# Fitting a nanobody to an MIT domain

The surface this nanobody covers is mostly helical, with leucine, isoleucine and valine side chains set among charged ones. It belongs to an MIT domain-containing protein from Rotaria sp. Silwood2. All structures and outcomes here are computed predictions, untested by experiment.

Target sequence: MNSTEKAVEKLTGKIRHDLAMLYRQEAEHALNEQDDRITAKRLFAKSAKCYELLANETREKVKQYETTQRP

Starting nanobody: EVQLVESGGGLVQAGGSLRLSCAASGFTVSRGLFYWYRQAPGKEREWVAAIGIAGSPYYADSVKGRFTISRDNSKNTVYLQMNSLKPEDTAVYYCNVLVYRRSSGFRYYWGQGTQVTVSS

Predicted complex (target, then binder):
């Protein structure tokens, strides 16, 4: 992977929600338009992974405020 | 197949404005994650802006408040409106997209770039 591809990949982490949406959208196309269940399953799994990572990030924010005084 | 063609670059005085266009073919722009990058001579390519599937924009700190990314689905085109341009914005600007293709899976595609030169 060249340096340009590495830079794009790093940025993708910042827009993880949009990546999750892209995976799900393409999974739905594979299933509904092409009846390609193997591809759809794989892409839905990738989308689910992105949402899981987003949920973990949100939970870390909760822990952050639990340790920080908030009047 | 997937092609991106940038246009709208040129020579402009500091404080001026330019609008860059990225015309896409071979796929519908609503199905891709689009980015603008730029590369000044002797420097690494750096990210400038992105527009998400739902249309949410994202910007590098160095361009926030001056640049606006947008998408026009009817023209299958992504734009970068650049206002309050500075000499340090001088670079070749590249459009980049992440797109799913059945034959190859998710792939990144790049345009050829368009030169922006901001004179002091």
């Amino acid at each position: 992977m060249n340096s340009t591809e590495k830079a794009v990949e790093k940025l993708t982490g910042k827009i993880r929600h949009d990546l999750a949406m892209l995976y799900r959208q393409e999974a739905e196309h594979a299933l509904n338009e092409q009846d390609d269940r193997i591809t759809a399953k794989r892409l839905f799994a990738k989308s689910a992974k992105c949402y899981e990572l987003l949920a973990n990030e949100t939970r870390e924010k909760v822990k952050q405020y639990e340790t920080t005084q908030r009047p | 197949e997937v092609q991106l063609v940038e246009s709208g670059g040129g020579l402009v005085q500091a404080g001026g404005s330019l609008r860059l266009s990225c015309a896409a073919s071979g796929f519908t722009v609503s199905r891709g994650l689009f980015y603008w990058y730029r590369q000044a001579p002797g420097k690494e390519r750096e990210w400038v802006a992105a527009i998400g599937i739902a249309g949410s924009p994202y910007y590098a700190d160095s361009v926030k408040g001056r640049f606006t990314i947008s998408r026009d689905n009817s023209k299958n085109t992504v734009y970068l409106q650049m206002n309050s341009l500075k000499p340090e914005d001088t670079a070749v600007y590249y459009c980049n997209v992440l797109v799913y293709r059945r034959s190859s899976g998710f792939r990144y595609y790049w345009g050829q770039g368009t030169q922006v030169t901001v004179s002091s």

Numbering is sequential along each chain, without an antibody scheme. Every mutation is in the binder and is made on the running best, initially the starting nanobody.

## 1. Arg31→Asp/Gly52→Tyr

Arg31, in CDR1, forms a salt bridge with target Glu26 and leans on His29. Gly52, in CDR2, grazes target Asp18. What does this pair do to binding?

Result: Predicted binding is greatly reduced.

The variant has no reliable docked position. Aspartate probably repels Glu26, and tyrosine may crowd the space beside Asp18.

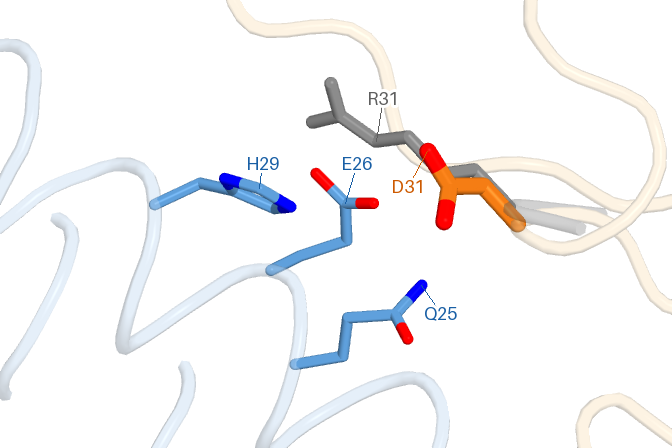
Arg31→Asp, laid onto the earlier design's pose, near target Gln25, Glu26 and His29, with the old side chain gray, the new one orange and target residues blue. Dashes in these pictures mark polar contacts in a single prediction; only those that persist from model to model count as bonds in the text.

## 2. Tyr35→Met/Tyr100→Met

Tyr35, in CDR1, covers target Val8, Leu11 and Ile15. Tyr100, in CDR3, rests on target Glu26 and Leu43. Would two methionines make the binder better?

Result: Probably not; the prediction is far worse.

No dependable complex emerges. Flexible chains replace rings at two separate patches, and either change could be responsible.

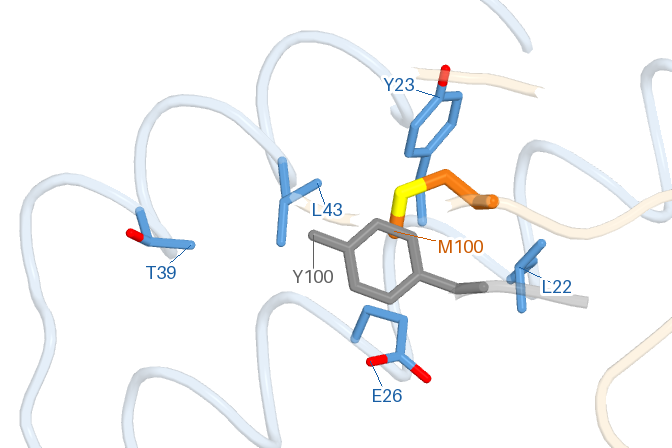
Tyr100→Met near target Leu22, Tyr23, Glu26 and Leu43.

## 3. Ile53→Gly/Tyr58→Phe

In CDR2, Ile53 touches target Met21 and Leu22, and its backbone hydrogen-bonds to Asp18. Tyr58 lies against target Ile15 and Asp18, also hydrogen-bonding to the latter. If a colleague bets on poorer binding, do the predictions agree?

Result: Yes, predicted binding is weaker.

The placement is uncertain. Glycine gives up a hydrophobic side chain and phenylalanine lacks a hydroxyl for Asp18, both plausible costs.

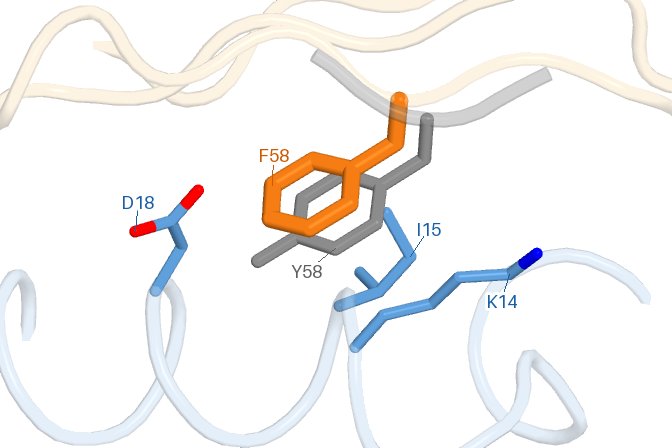
Tyr58→Phe near target Lys14, Ile15 and Asp18.

## 4. Arg31→Glu/Ala54→Ser

Arg31 pairs with target Glu26, while Ala54, in CDR2, touches target Met21. Can this variant out-bind the running best?

Result: No, it is predicted to fall far short.

It finds no convincing fit. Glutamate would set acid against acid, and serine may be too polar for Met21.

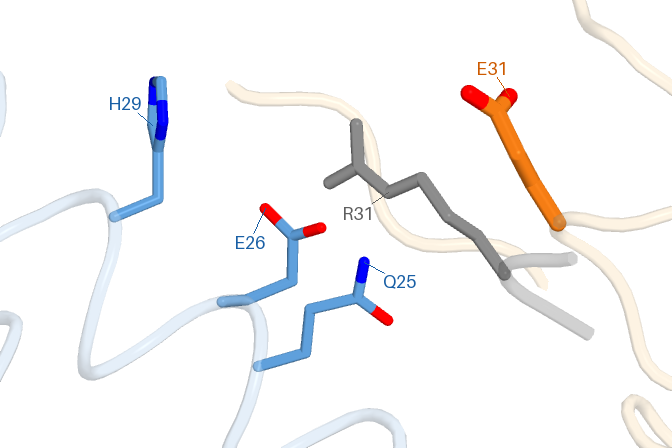
Arg31→Glu near target Gln25, Glu26 and His29.

## 5. Ile53→Val/Tyr108→Thr

Ile53 meets target Asp18, Met21 and Leu22. Tyr108, in CDR3, rests on target Val8 and hydrogen-bonds to Thr12. Do these substitutions tend to improve or spoil binding?

Result: They are predicted to spoil it.

Val53 keeps Met21 and Leu22 but loses the backbone bond to Asp18. Thr108 only brushes Val8, and the binder's Tyr35 and Trp110 lose that residue too, suggesting that the hydrophobic cluster around it loosens.

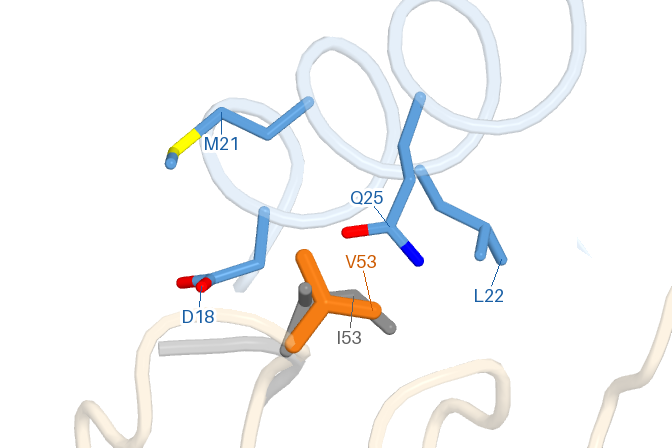
Ile53→Val near target Asp18, Met21, Leu22 and Gln25.

## 6. Tyr35→His/Tyr58→Ile

Both tyrosines touch target Ile15. Tyr35 also covers Val8 and Leu11, and Tyr58 bonds to Asp18. Can we order this variant without worrying about losing binding?

Result: No, predicted binding drops sharply.

The docking is unreliable. Histidine may be too polar for the hydrophobic patch, and isoleucine's side chain cannot hydrogen-bond to Asp18.

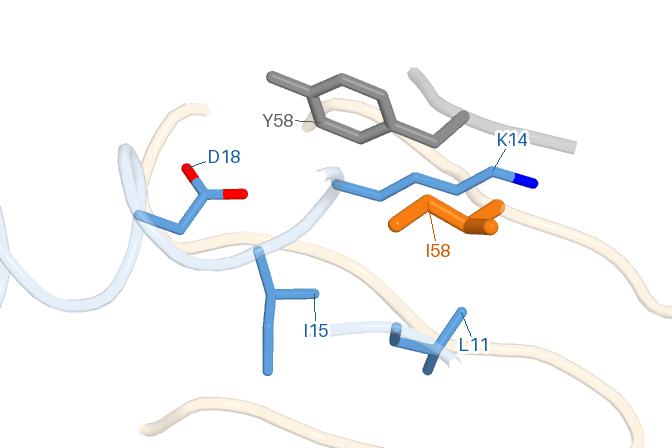
Tyr58→Ile near target Leu11, Lys14, Ile15 and Asp18.

## 7. Ile53→Gly/Phe106→Tyr

Ile53 and CDR3's Phe106 share target Leu22. Ile53 also meets Asp18 and Met21, and Phe106 meets Tyr23 and Glu26. What is the consequence for binding?

Result: Predicted binding is much reduced.

No trustworthy arrangement appears. Glycine again strips away hydrophobic contact, and the new hydroxyl at 106 may be hard to accommodate.

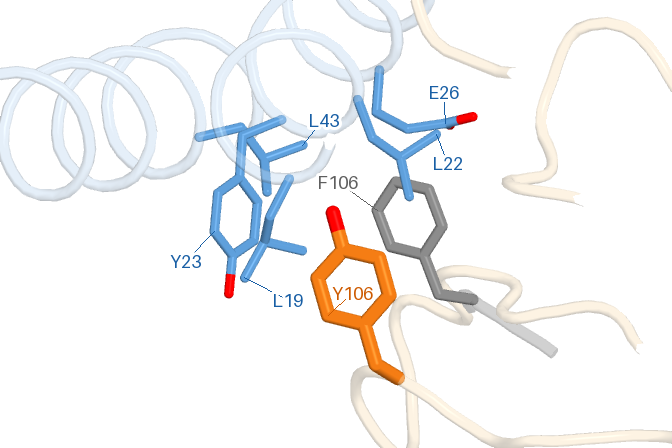
Phe106→Tyr near target Leu19, Leu22, Tyr23 and Glu26.

## 8. Tyr58→Leu/Tyr100→His

Tyr58 engages target Ile15 and Asp18, and Tyr100 engages Glu26 and Leu43. Would this pair improve the binder?

Result: Probably not; it looks far worse in the prediction.

The binding position is unresolved. Leucine offers Asp18 no polar partner, and histidine presents less hydrophobic surface to Leu43.

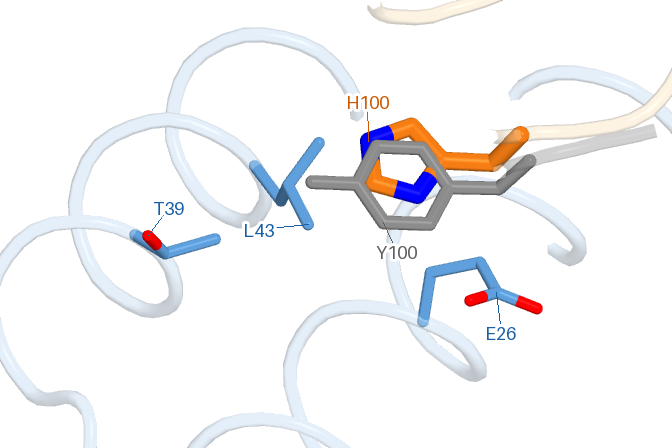
Tyr100→His near target Glu26, Thr39 and Leu43.

## 9. Ser56→Lys/Phe106→Met

Ser56, in CDR2, has no steady contact with the target. Phe106 lies against target Leu22, Tyr23 and Glu26. If a colleague bets on poorer binding, do the predictions agree?

Result: No, predicted binding is stronger, and this becomes the running best.

Met106 keeps Leu22 and Tyr23 but releases Glu26, while Lys56 makes no lasting contact. Binder Arg102 trades target Gln34 for a salt bridge with Asp36, and binder Tyr37 gains Ala7. Binder Leu33 and Tyr35 lose Ile15 and Val8, respectively. Flexible methionine may let CDR3 settle differently, though a contribution from lysine cannot be excluded.

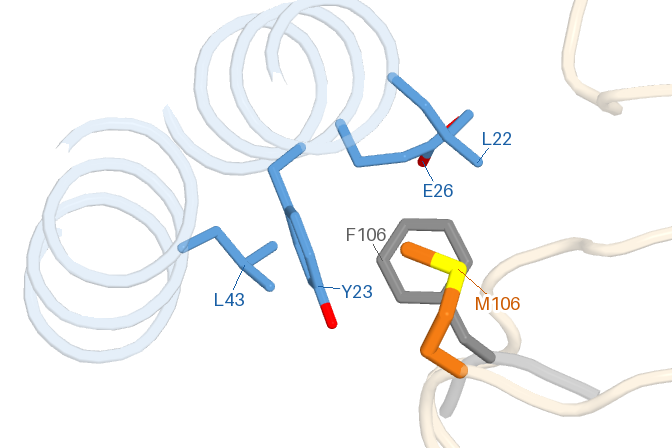
Phe106→Met near target Leu22, Tyr23, Glu26 and Leu43.

## 10. Arg31→Ser/Gly52→Tyr

Arg31 still meets target Glu26 and His29, and Gly52 skims Asp18. Can this variant out-bind the running best?

Result: No, it is predicted to trail badly.

The complex is poorly defined. Serine avoids charge repulsion but still forfeits the salt bridge, and the bulky tyrosine remains a suspect.

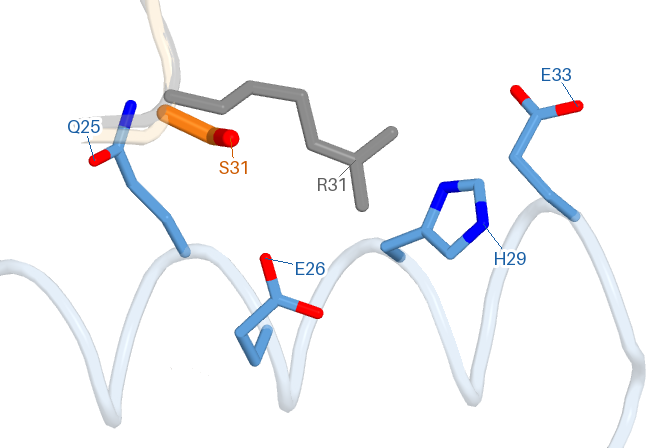
Arg31→Ser near target Gln25, Glu26, His29 and Glu33.

## 11. Tyr58→Met/Tyr100→Ser

Tyr58 holds target Ile15 and Asp18, while Tyr100 spans Glu26 and Leu43. Do these changes help or hurt?

Result: They are predicted to hurt greatly.

No credible docking results. Methionine is a poor partner for an aspartate, and serine is probably too short to reach Leu43.

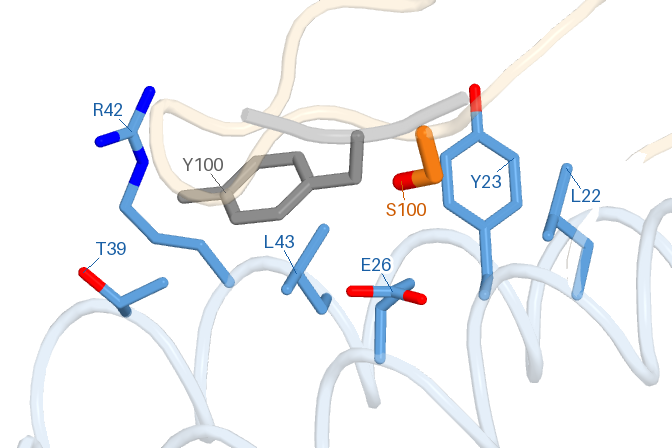
Tyr100→Ser near target Tyr23, Glu26, Arg42 and Leu43.

## 12. Ser30→Val/Leu33→Phe

In CDR1, Ser30 brushes target Gln25, and Leu33 now nestles against Asp18, Leu19 and Leu22. Can we order this pair without risking binding?

Result: No, binding is expected to drop steeply.

The fit cannot be placed reliably. Phenylalanine may be too large for this central spot, though valine's effect is not separated from it.

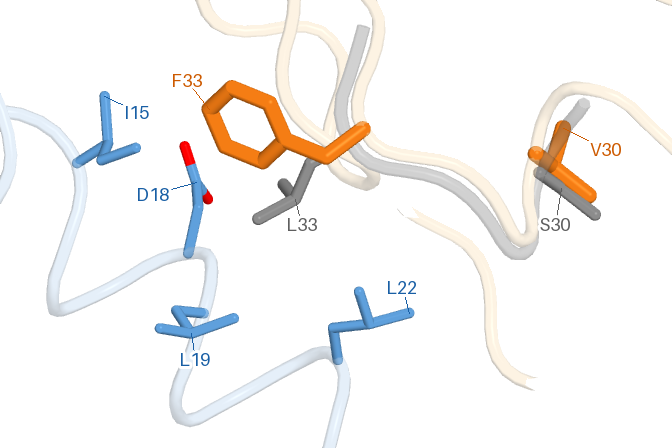
Leu33→Phe and Ser30→Val, shown with target Ile15, Asp18, Leu19 and Leu22.

## 13. Tyr35→Val/Tyr108→Phe

Tyr35 now touches target Leu11 and Ile15, and Tyr108 touches just Val8. How does binding respond?

Result: Predicted binding is enhanced, making this the running best.

Val35 keeps only Leu11, and Phe108 stays on Val8. Binder Leu33 regains target Ile15 while losing Leu22, binder Ala50 reaches Leu11, and binder Arg45 gains a backbone hydrogen bond with Ser3. A compact valine may let the helix settle against neighbouring residues, while the ring at 108 preserves its packing.

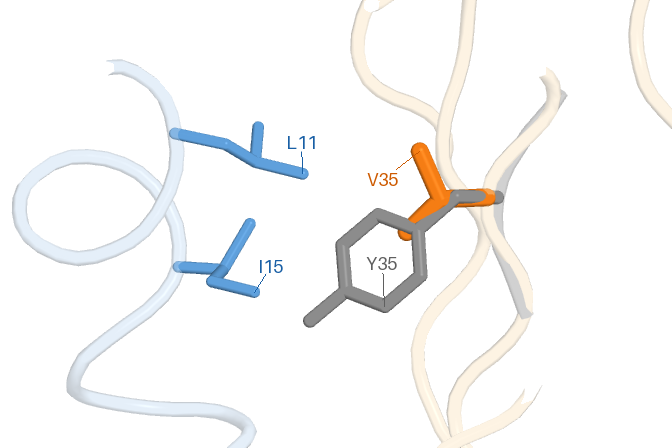
Tyr35→Val near target Leu11 and Ile15.

## 14. Arg31→Gln/Gly52→Ser

Arg31 retains target Glu26 and His29, and Gly52 sits at the edge of Asp18. Would these mutations make a better binder?

Result: Probably not; the modelled binding is far worse.

The docking is again uncertain. Every Arg31 replacement so far removes the positive charge, which points to the salt bridge, although each comes with a second mutation.

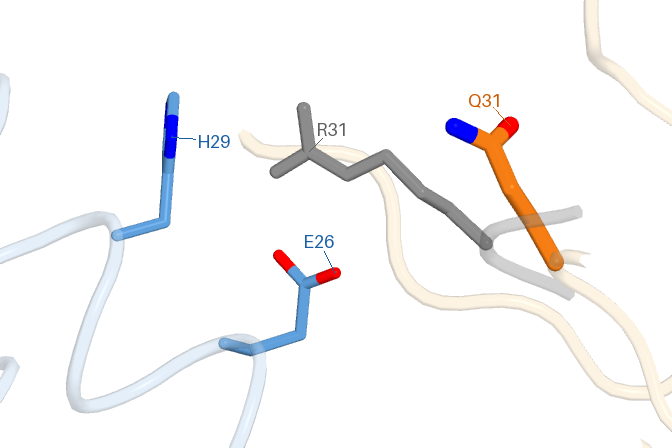
Arg31→Gln near target Glu26 and His29.

## 15. Val35→Ile/Tyr58→Ile

Val35 touches target Leu11, and Tyr58 contacts Ile15 and Asp18. If a colleague bets on poorer binding, do the predictions agree?

Result: Yes, predicted binding is much weaker.

Ile35 keeps Leu11, but Ile58 abandons both partners and touches target Lys14 instead. Binder Leu33 loses Asp18, Ala50 loses Leu11, and Arg45 loses its bond with Ser3. The missing hold on Asp18 is a likely cause, perhaps compounded by extra bulk at 35.

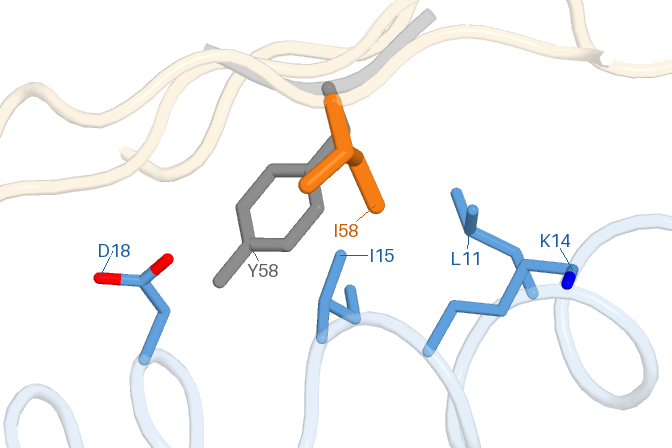
Tyr58→Ile near target Leu11, Lys14, Ile15 and Asp18.

## 16. Leu33→Ala/Val35→Leu

Leu33 lies against target Ile15, Asp18 and Leu19, with Val35 on Leu11. Can this variant beat the running best?

Result: No, it is predicted to fall far behind.

No well-defined complex appears. Alanine probably leaves a gap that a longer side chain at 35 cannot make up for.

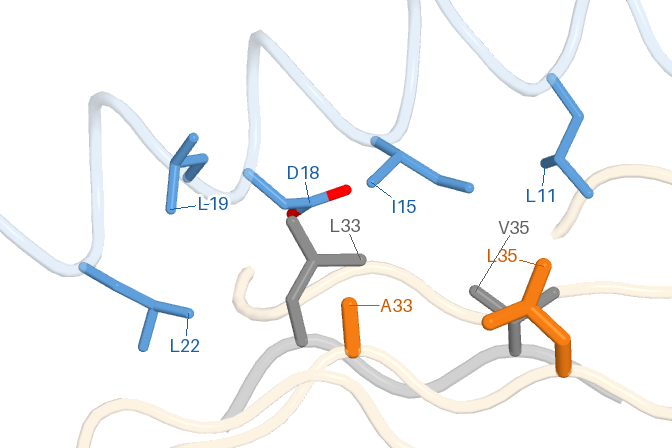
Leu33→Ala and Val35→Leu near target Leu11, Ile15, Asp18 and Leu19.

## 17. Tyr58→His/Phe108→Tyr

Tyr58 rests on target Ile15 and Asp18, hydrogen-bonding to the aspartate, and Phe108 rests on Val8. Does this pair improve or spoil binding?

Result: It is predicted to improve it, and becomes the running best.

His58 keeps both contacts and the hydrogen bond, and Tyr108 stays on Val8. Binder Ala54 regains target Met21, while Ala50 loses Leu11. Like tyrosine, histidine combines a ring with a hydrogen-bond donor, which probably explains why it fits. The similar contacts leave the gain itself unexplained.

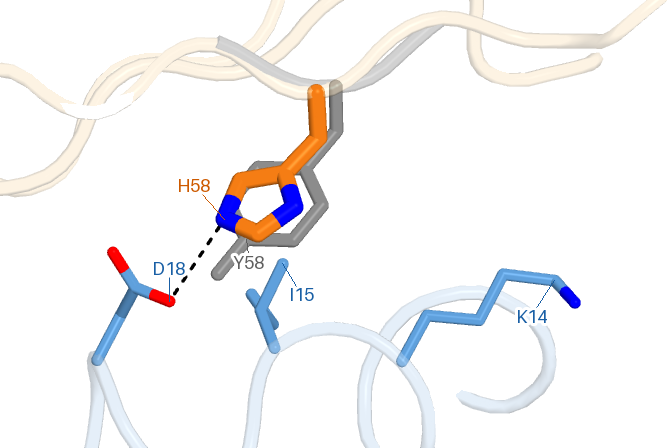
Tyr58→His near target Lys14, Ile15 and Asp18.

## What this target wants

Design 17 is the overall best, with a confidently modelled interface and far better predicted binding than the start. It carries Tyr35→Val/Ser56→Lys/Tyr58→His/Phe106→Met, with position 108 back at tyrosine.

Final nanobody: EVQLVESGGGLVQAGGSLRLSCAASGFTVSRGLFVWYRQAPGKEREWVAAIGIAGKPHYADSVKGRFTISRDNSKNTVYLQMNSLKPEDTAVYYCNVLVYRRSSGMRYYWGQGTQVTVSS

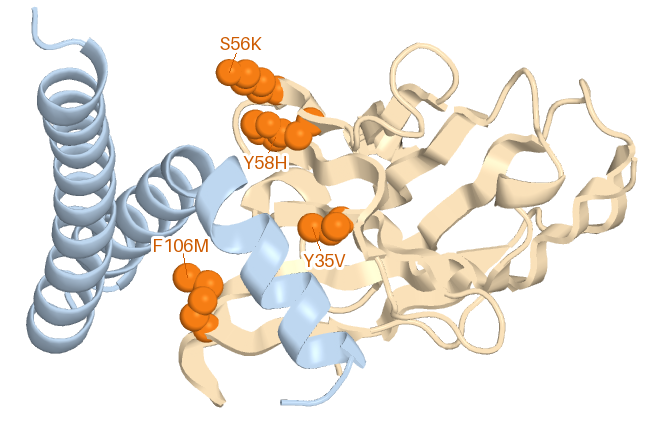
The whole final complex, with the target pale blue, the binder pale orange and side chains that differ from the start as orange spheres.

Because mutations come in pairs, preferences at single positions are inferences. The predictions favor two polar anchors: Arg31 against target Glu26, and a hydrogen-bonding ring at 58, histidine or tyrosine, against target Asp18.

Along the hydrophobic surface, they favor Leu33 on target Ile15 and Leu19, compact Val35 on Leu11, Ile53 on Met21 and Leu22, and Met106 on Leu22 and Tyr23. They also favor keeping Tyr100 over target Leu43 and an aromatic ring at 108 over Val8. The binder's framework residues Tyr37, Arg45, Trp47 and Trp110, never varied, cover the target's N-terminal stretch.

The changes to avoid, on these predictions, are removing the positive charge at 31, putting a nonpolar side chain at 58, resizing Leu33, enlarging Gly52, and shrinking Ile53 or Tyr100.